The target is HB from Eubacteriales.

Target sequence: MNKTELIAAVAEDVGVGKKDTEQVLNAFFSTVQETLKQNDKVQIPGFGSFEVRERAARTGRNPHTGETIEIAAAKVPAFKPEKGLKDAIQ

Starting minibinder sequence: SNKEEQERALDDLIQKAQAKAYKSIYEEAEKNGFSEGTVKKKVEAANKVFAKFFKDMVELIKNQ

Structure prediction before any mutation:
């Protein structure tokens, strides 16, 4: 299922237009993005949470040269499912 | 109860998302010259989507 199909499914389920549905979905995802940029979680109770996980800086070796390389710290968005969602897909 | 606390957290999320949706609707209305009636219909459509989302998530909370 792609974004266009998701919009259509939600629009039909709710009984509203696809353009109006898209505006709402975009606002929702924009809210999630902004919240994560502030290093806060978006918790959707019963479903799961969106969060930012950090990977520490570390050293490694270039497999071709043997040289030590520095691997920078990074922030990675992640989704943590809750029991309600896990149970629903059984 | 914990379920009441979860519903309040869900409501807070929805209120923030609603504010962004309304802002988008009002900006579009200014850009395109939409009537007050058109704006009202778009707000009502947005509210229906958010109401359905809230209802479905509350059901998941209750079935935990």
């Amino acid at each position: 299922m792609n974004k266009t199909e998701l919009i259509a499914a939600v629009a039909e389920d709710v009984g509203v237009g696809k353009k109006d549905t898209e505006q709402v979905l975009n606002a929702f995802f924009s809210t999630v993005q902004e919240t994560l940029k502030q290093n806060d979680k978006v918790q959707i109770p019963g479903f799961g949470s969106f969060e930012v996980r950090e990977r520490a800086a570390r050293t490694g070796r270039n497999p071709h040269t043997g040289e030590t390389i520095e691997i920078a710290a990074a922030k990675v968005p992640a989704f943590k499912p809750e029991k309600g969602l896990k149970d629903a897909i059984q | 109860s914990n379920k009441e606390e979860q519903e309040r957290a869900l409501d807070d999320l929805i209120q923030k998302a609603q504010a962004k949706a309304y802002k988008s609707i009002y900006e579009e209305a200014e850009k395109n010259g939409f009537s007050e009636g058109t704006v009202k219909k778009k707000v009502e459509a947005a509210n229906k989507v958010f109401a359905k989302f809230f209802k479905d998530m509350v059901e998941l909370i209750k079935n935990q």

All structures and outcomes here are computed predictions, and none has been tested in the laboratory.

What does F50->M, in the binder's second helix, do to the starting design?

Prediction: The variant ranks far lower. Binder F50 rests against target V24, and with methionine the binder can no longer be placed reliably. A flexible chain may be a poor stand-in for a broad, rigid ring. The starting design remains the template, the best design so far, on which each new variant is built.

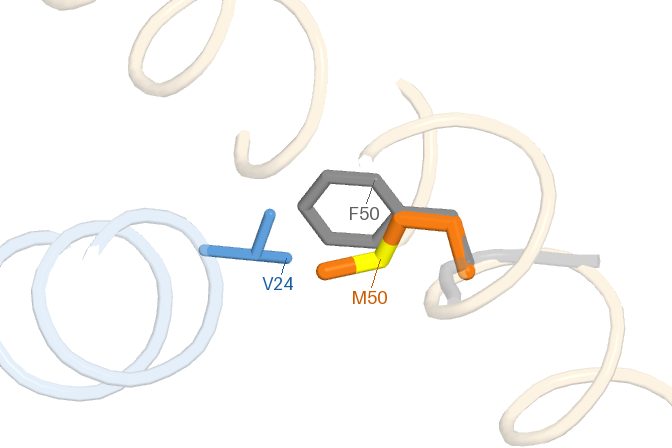
F50->M beside target V24, with the old side chain in gray, the new in orange and the target in blue. Only one of the repeated predictions is pictured each time, with dashes for its possible hydrogen bonds; the text goes by what most predictions agree on, which may be fewer bonds.

How does I25->T/L60->M, with one substitution in each helix, fare?

Prediction: The pair is strongly deleterious. In the template, I25 grazes target Q23 and L60 lies against target G46 and F47, whereas the variant has no dependable binding mode. Threonine is less helix-friendly than isoleucine and methionine more flexible than leucine, so either could contribute.

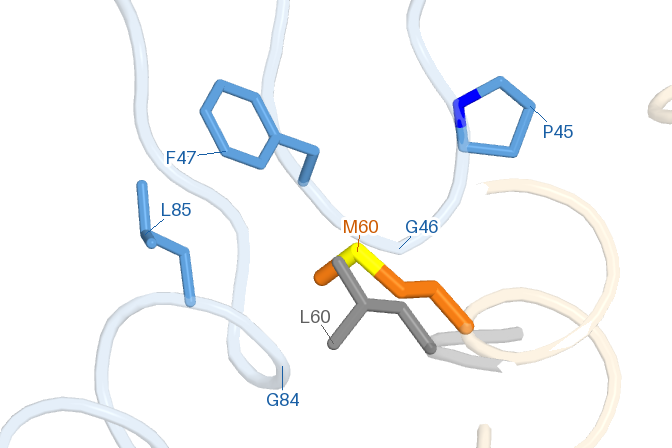
L60->M near target P45, G46, F47 and G84.

What if position 50 takes a branched hydrophobic side chain, F50->L?

Prediction: This ranks lower than the template. Leucine still meets target V24, and binder F53 gains a contact with target F28, so the contacts alone do not explain the decline. The ring's greater bulk may matter.

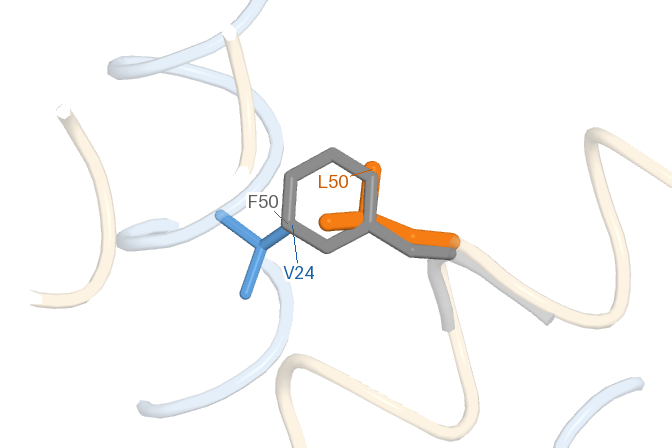
F50->L next to target V24.

What follows from placing two tyrosines in the second helix, V49->Y/K52->Y?

Prediction: The complex is expected to be greatly destabilized. Binder V49 touches target V24, while K52 forms a salt bridge with target D13 and leans on V14. The variant finds no convincing position on the target, perhaps because the rings crowd these valines, perhaps because the charge pair is gone.

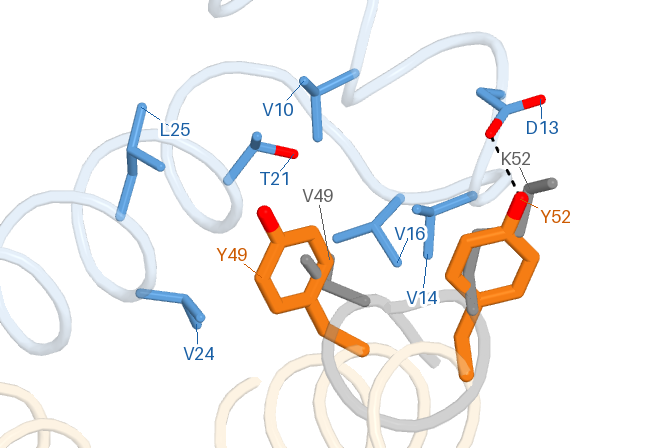
V49->Y/K52->Y among target D13, V14, V16 and V24.

And what does K52->I do on its own?

Prediction: It ranks far lower, and the binder's placement becomes uncertain. Isoleucine could offer hydrophobic surface to target V14, but it cannot pair with target D13. Lysine probably suits this spot because it does both, using its carbon chain and its charged tip.

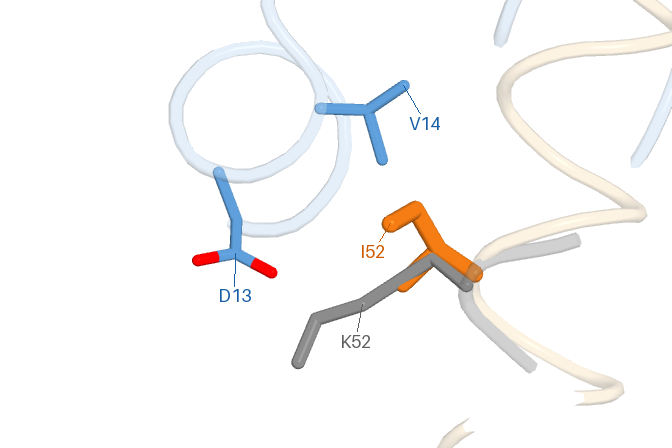
K52->I facing target D13 and V14.

How does the triple substitution A17->D/K42->N/L60->I compare with the template?

Prediction: It is highly deleterious, and no trustworthy complex emerges. Aspartate puts a charge where binder A17 meets the ring of target F28. Asparagine removes the charge that pairs K42 with target D20, and isoleucine reshapes the side chain lying on target G46 and F47. Their separate effects cannot be told apart.

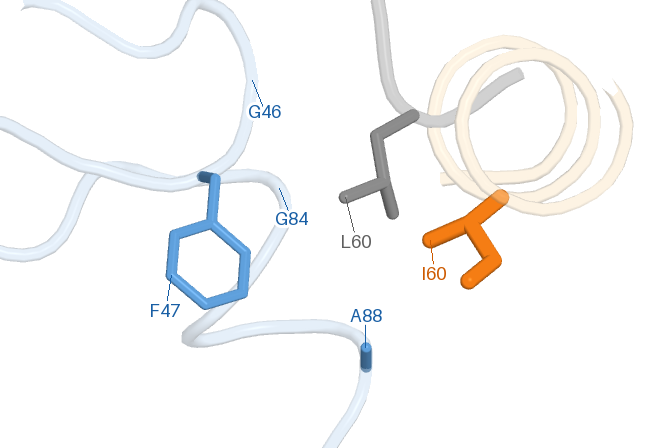
L60->I near target G46, F47, G84 and A88, with the variant overlaid on the template's pose.

What is the effect of L10->Y/E28->R/F50->P?

Prediction: The variant falls far below the template. Binder L10 ordinarily sits on target P45, E28 hydrogen-bonds to target Q23, and F50 covers target V24, but now the binder has no well-defined placement. Proline is a natural suspect, since it removes the ring and interrupts helical hydrogen bonding, though the two larger side chains in the first helix may also interfere.

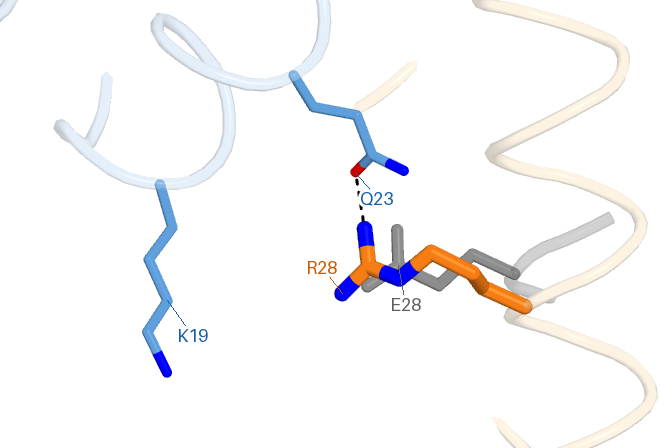
E28->R alongside target K19 and Q23.

What happens when V49->L lengthens a side chain in the second helix?

Prediction: The substitution is beneficial, and this variant becomes the template. Where valine reaches only target V24, leucine contacts V14, V16, T21 and V24. Its extra carbon and more distant branch point appear to let it fill this largely hydrophobic patch.

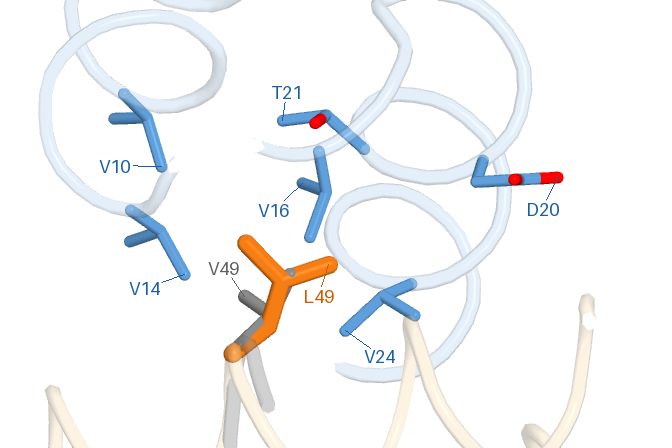
V49->L among target V14, V16, T21 and V24.

Starting from that template, what does L49->D/L60->I do?

Prediction: It ranks much lower, with no reliable binding arrangement. Aspartate would bury a charge among the target valines that L49 contacts, close to the acidic target D20. That is a plausible cause, although the change at binder position 60, against target G46 and F47, may add to it.

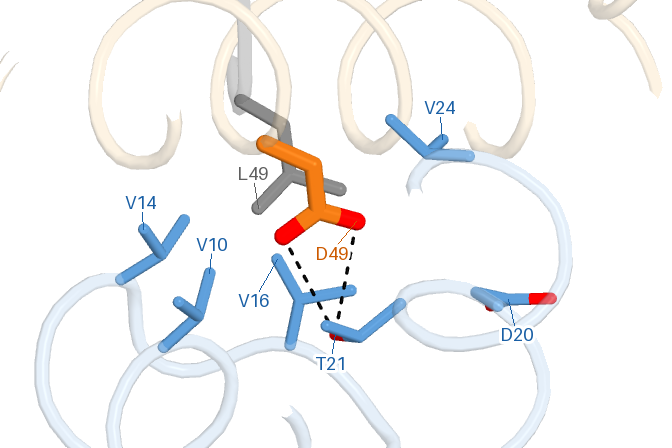
L49->D with target V14, V16, D20 and V24.

How does Q6->L, early in the first helix, affect the design?

Prediction: It is deleterious. Both glutamine and leucine lie against target P45, so the added hydrophobicity brings no new partner. The contacts offer no clear reason for the drop.

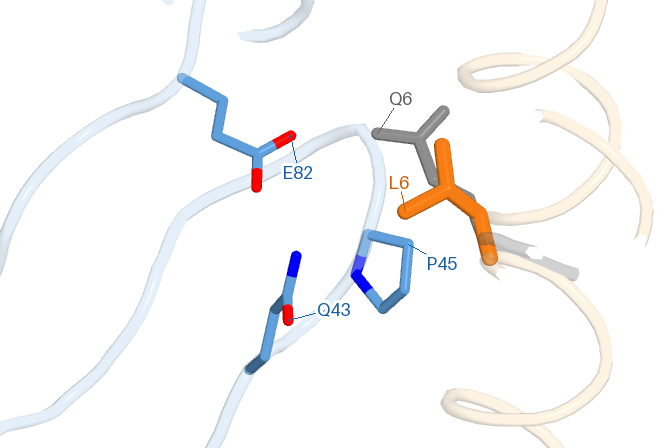
Q6->L near target Q43, P45 and E82.

What about A21->P, further along the same helix?

Prediction: A large destabilization of the complex is expected. Binder A21 only brushes target V24 and A27, yet the proline variant cannot be positioned with confidence. Proline lacks the backbone hydrogen that a helix needs, so it probably distorts the framework holding other interface residues.

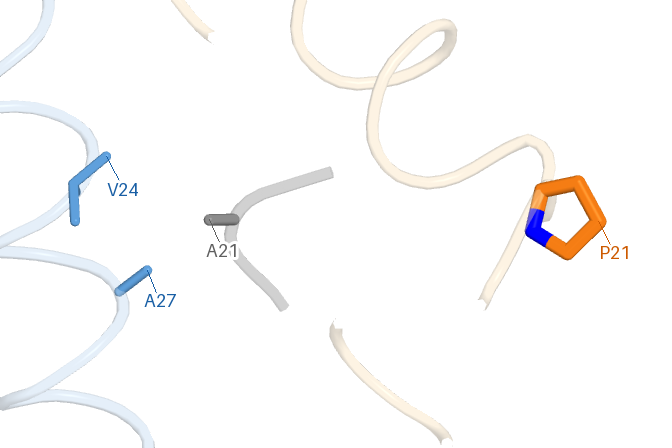
A21->P by target V24 and A27, with the variant superposed on the template's pose.

What comes of changing both ends of the second helix with K41->R/N63->L?

Prediction: The variant ranks higher, and both substitutions pass into the template. Binder K41 has no consistent partner, whereas arginine forms a salt bridge with target D20. N63 skims target D87, whereas leucine settles against target G84 and A88. Neighbouring binder Q64 also gains contact with G84, including a hydrogen bond to its backbone. Either end could account for the gain.

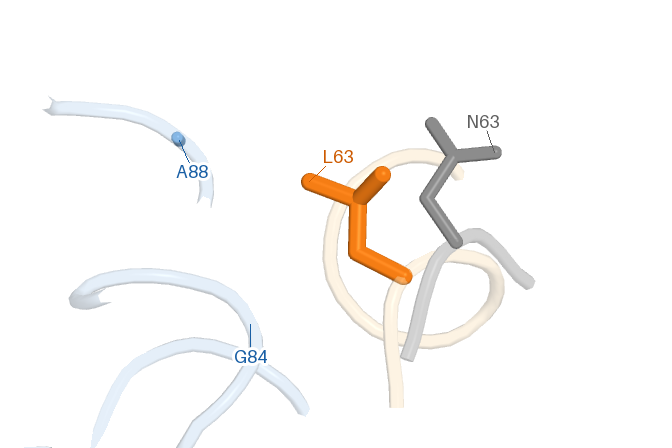
N63->L beside target G84 and A88.

What happens if L60->A trims a side chain to a methyl group?

Prediction: The change is about neutral, and the template keeps leucine. L60 contacts target G46, F47 and G84, while alanine scarcely reaches P45 and G46. Binder M57 also loses target F47, and L13 trades target I44 for F28. New contacts from binder A17 to target T31 and K20 to target E34 may compensate, as may the parting of binder D56 from the like-charged target D13.

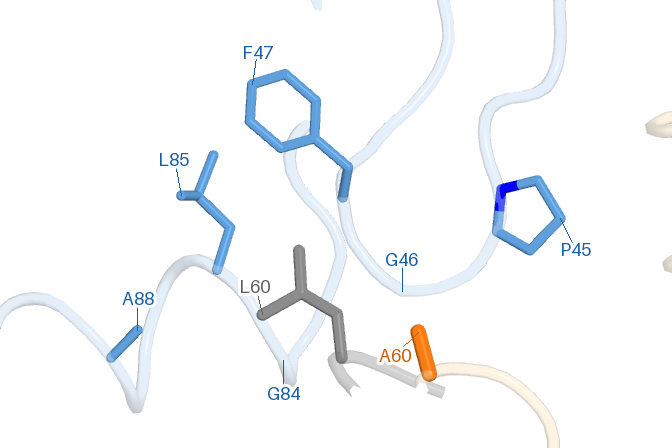
L60->A near target P45, G46, F47 and G84.

Where does K20->G/I25->M/L63->A rank?

Prediction: It ranks higher and becomes the template. Glycine gives up the salt bridge from K20 to target E34 and its packing against A27, S30 and T31, keeping only a faint touch on A27. Methionine grazes target V24 as well as Q23, and alanine loses the hold of L63 on target G84 and A88. These contacts, mostly losses, do not explain the improvement, and no single substitution can be credited.

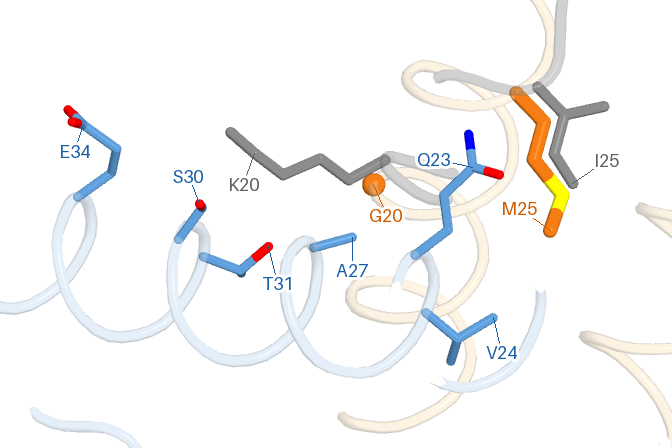
K20->G/I25->M with target Q23, V24, A27, S30, T31 and E34.

How does the new template respond to K52->S/L60->I?

Prediction: The pair is strongly deleterious. Serine loses the salt bridge to target D13 and hardly reaches V14, while isoleucine keeps target G46 but not F47. Binder M57 also loses F47, and S24 loses a backbone hydrogen bond with target Q23. Binder L13 shifts from target I44 to F28 and V42, and M25 meets target D20. Given the result for K52->I, losing lysine is a likely contributor.

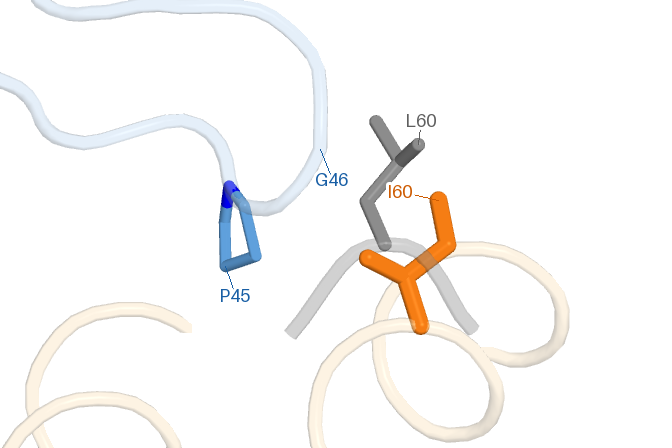
L60->I by target P45 and G46, with the template binder overlaid on the variant's pose.

What does a long, positively charged side chain do in L49->R?

Prediction: This variant ranks far lower. Leucine nestles among target V14, V16, T21 and V24, but arginine leaves the binder without a credible placement. Although target D20 is nearby, the patch seems unable to accommodate so large a charged group.

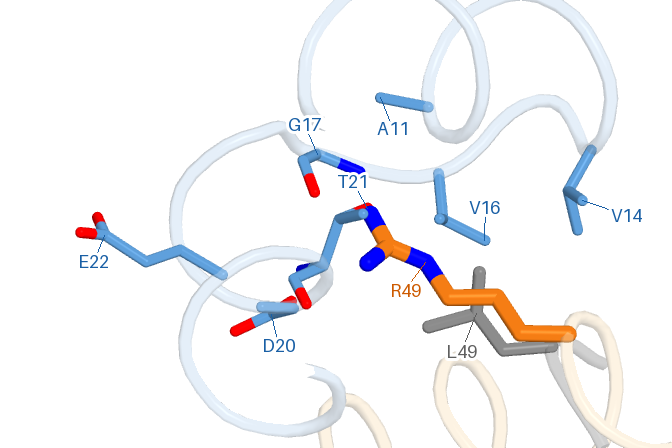
L49->R near target V14, V16, D20 and T21, with the variant placed on the template's pose.

What is the outcome of F50->V?

Prediction: It is expected to destabilize the complex severely. Valine loses the contact with target V24 and finds no lasting replacement. Binder S24 also loses its hydrogen bonds with target Q23, and Q6 leaves target P45 to hydrogen-bond with E82. These wider shifts suggest that the ring helps seat both helices.

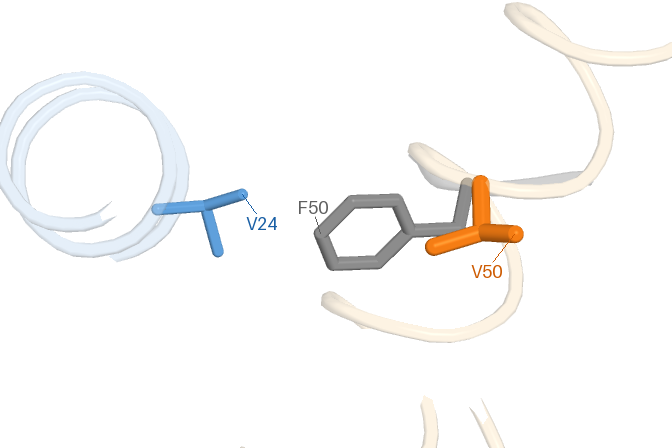
F50->V opposite target V24.

How does M25->I/L49->I, with an isoleucine in each helix, compare?

Prediction: It ranks far below the template. Binder I25 only skims target Q23, while I49 reaches the same target residues as leucine. Binder K42 loses its hydrogen bond to Q23, though L13 gains target V42, and A17 and F53 gain target F28. The contacts do not readily explain so large a fall. Branching next to the backbone may fit poorly at position 49, or methionine at 25 may matter more than its light contacts suggest.

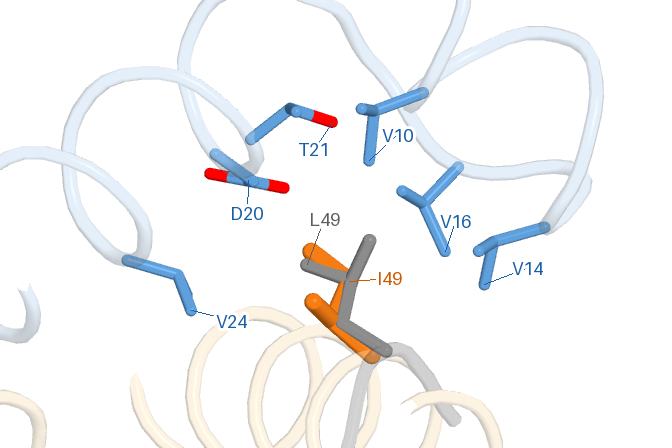
L49->I among target V14, V16, T21 and V24.

The best design overall carries K20->G/I25->M/K41->R/V49->L/N63->A relative to the start. It ranks far higher than the starting design, and its interface is predicted with confidence.

Final sequence: SNKEEQERALDDLIQKAQAGAYKSMYEEAEKNGFSEGTVKRKVEAANKLFAKFFKDMVELIKAQ

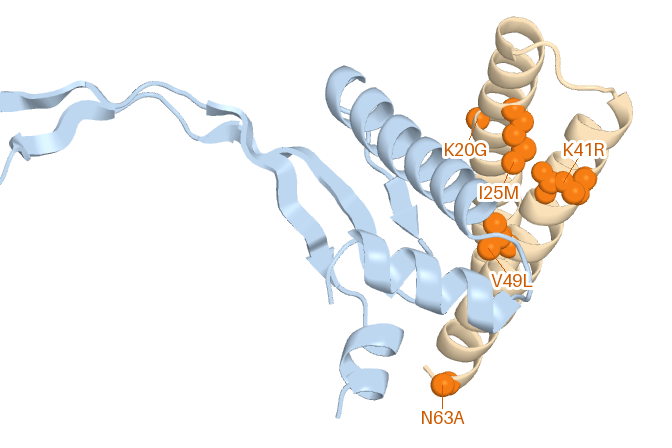
The whole final complex, with the target pale blue, the binder pale orange and side chains that differ from the start as orange spheres.

Against HB, the predictions favor a binder whose second helix covers the hydrophobic patch around target V14, V16, T21 and V24. Binder position 49 does best with leucine, which outranks valine. Position 50 prefers phenylalanine to leucine, methionine or valine, and position 52 favors lysine, which both touches target V14 and pairs with D13.

Around this core, the modelled complex pairs binder R41 and K42 with target D20, and hydrogen-bonds binder S24, E28 and K42 to target Q23. Binder Q6 and the hydrophobic L10, L13, F53, M57, L60 and I61 cover the target stretch from I44 to F47. Most of these are not tested singly, but glutamine outranks leucine at position 6, and position 60 tolerates alanine. The contacts made by larger side chains at binder positions 20 and 63 appear dispensable, at least alongside M25.

The predictions argue against charge at position 49, a smaller side chain at 50, loss of lysine at 52, and proline within the helices. They also give no consistent reward for extra contacts, which suggests that how a side chain fits matters more than how many partners it finds.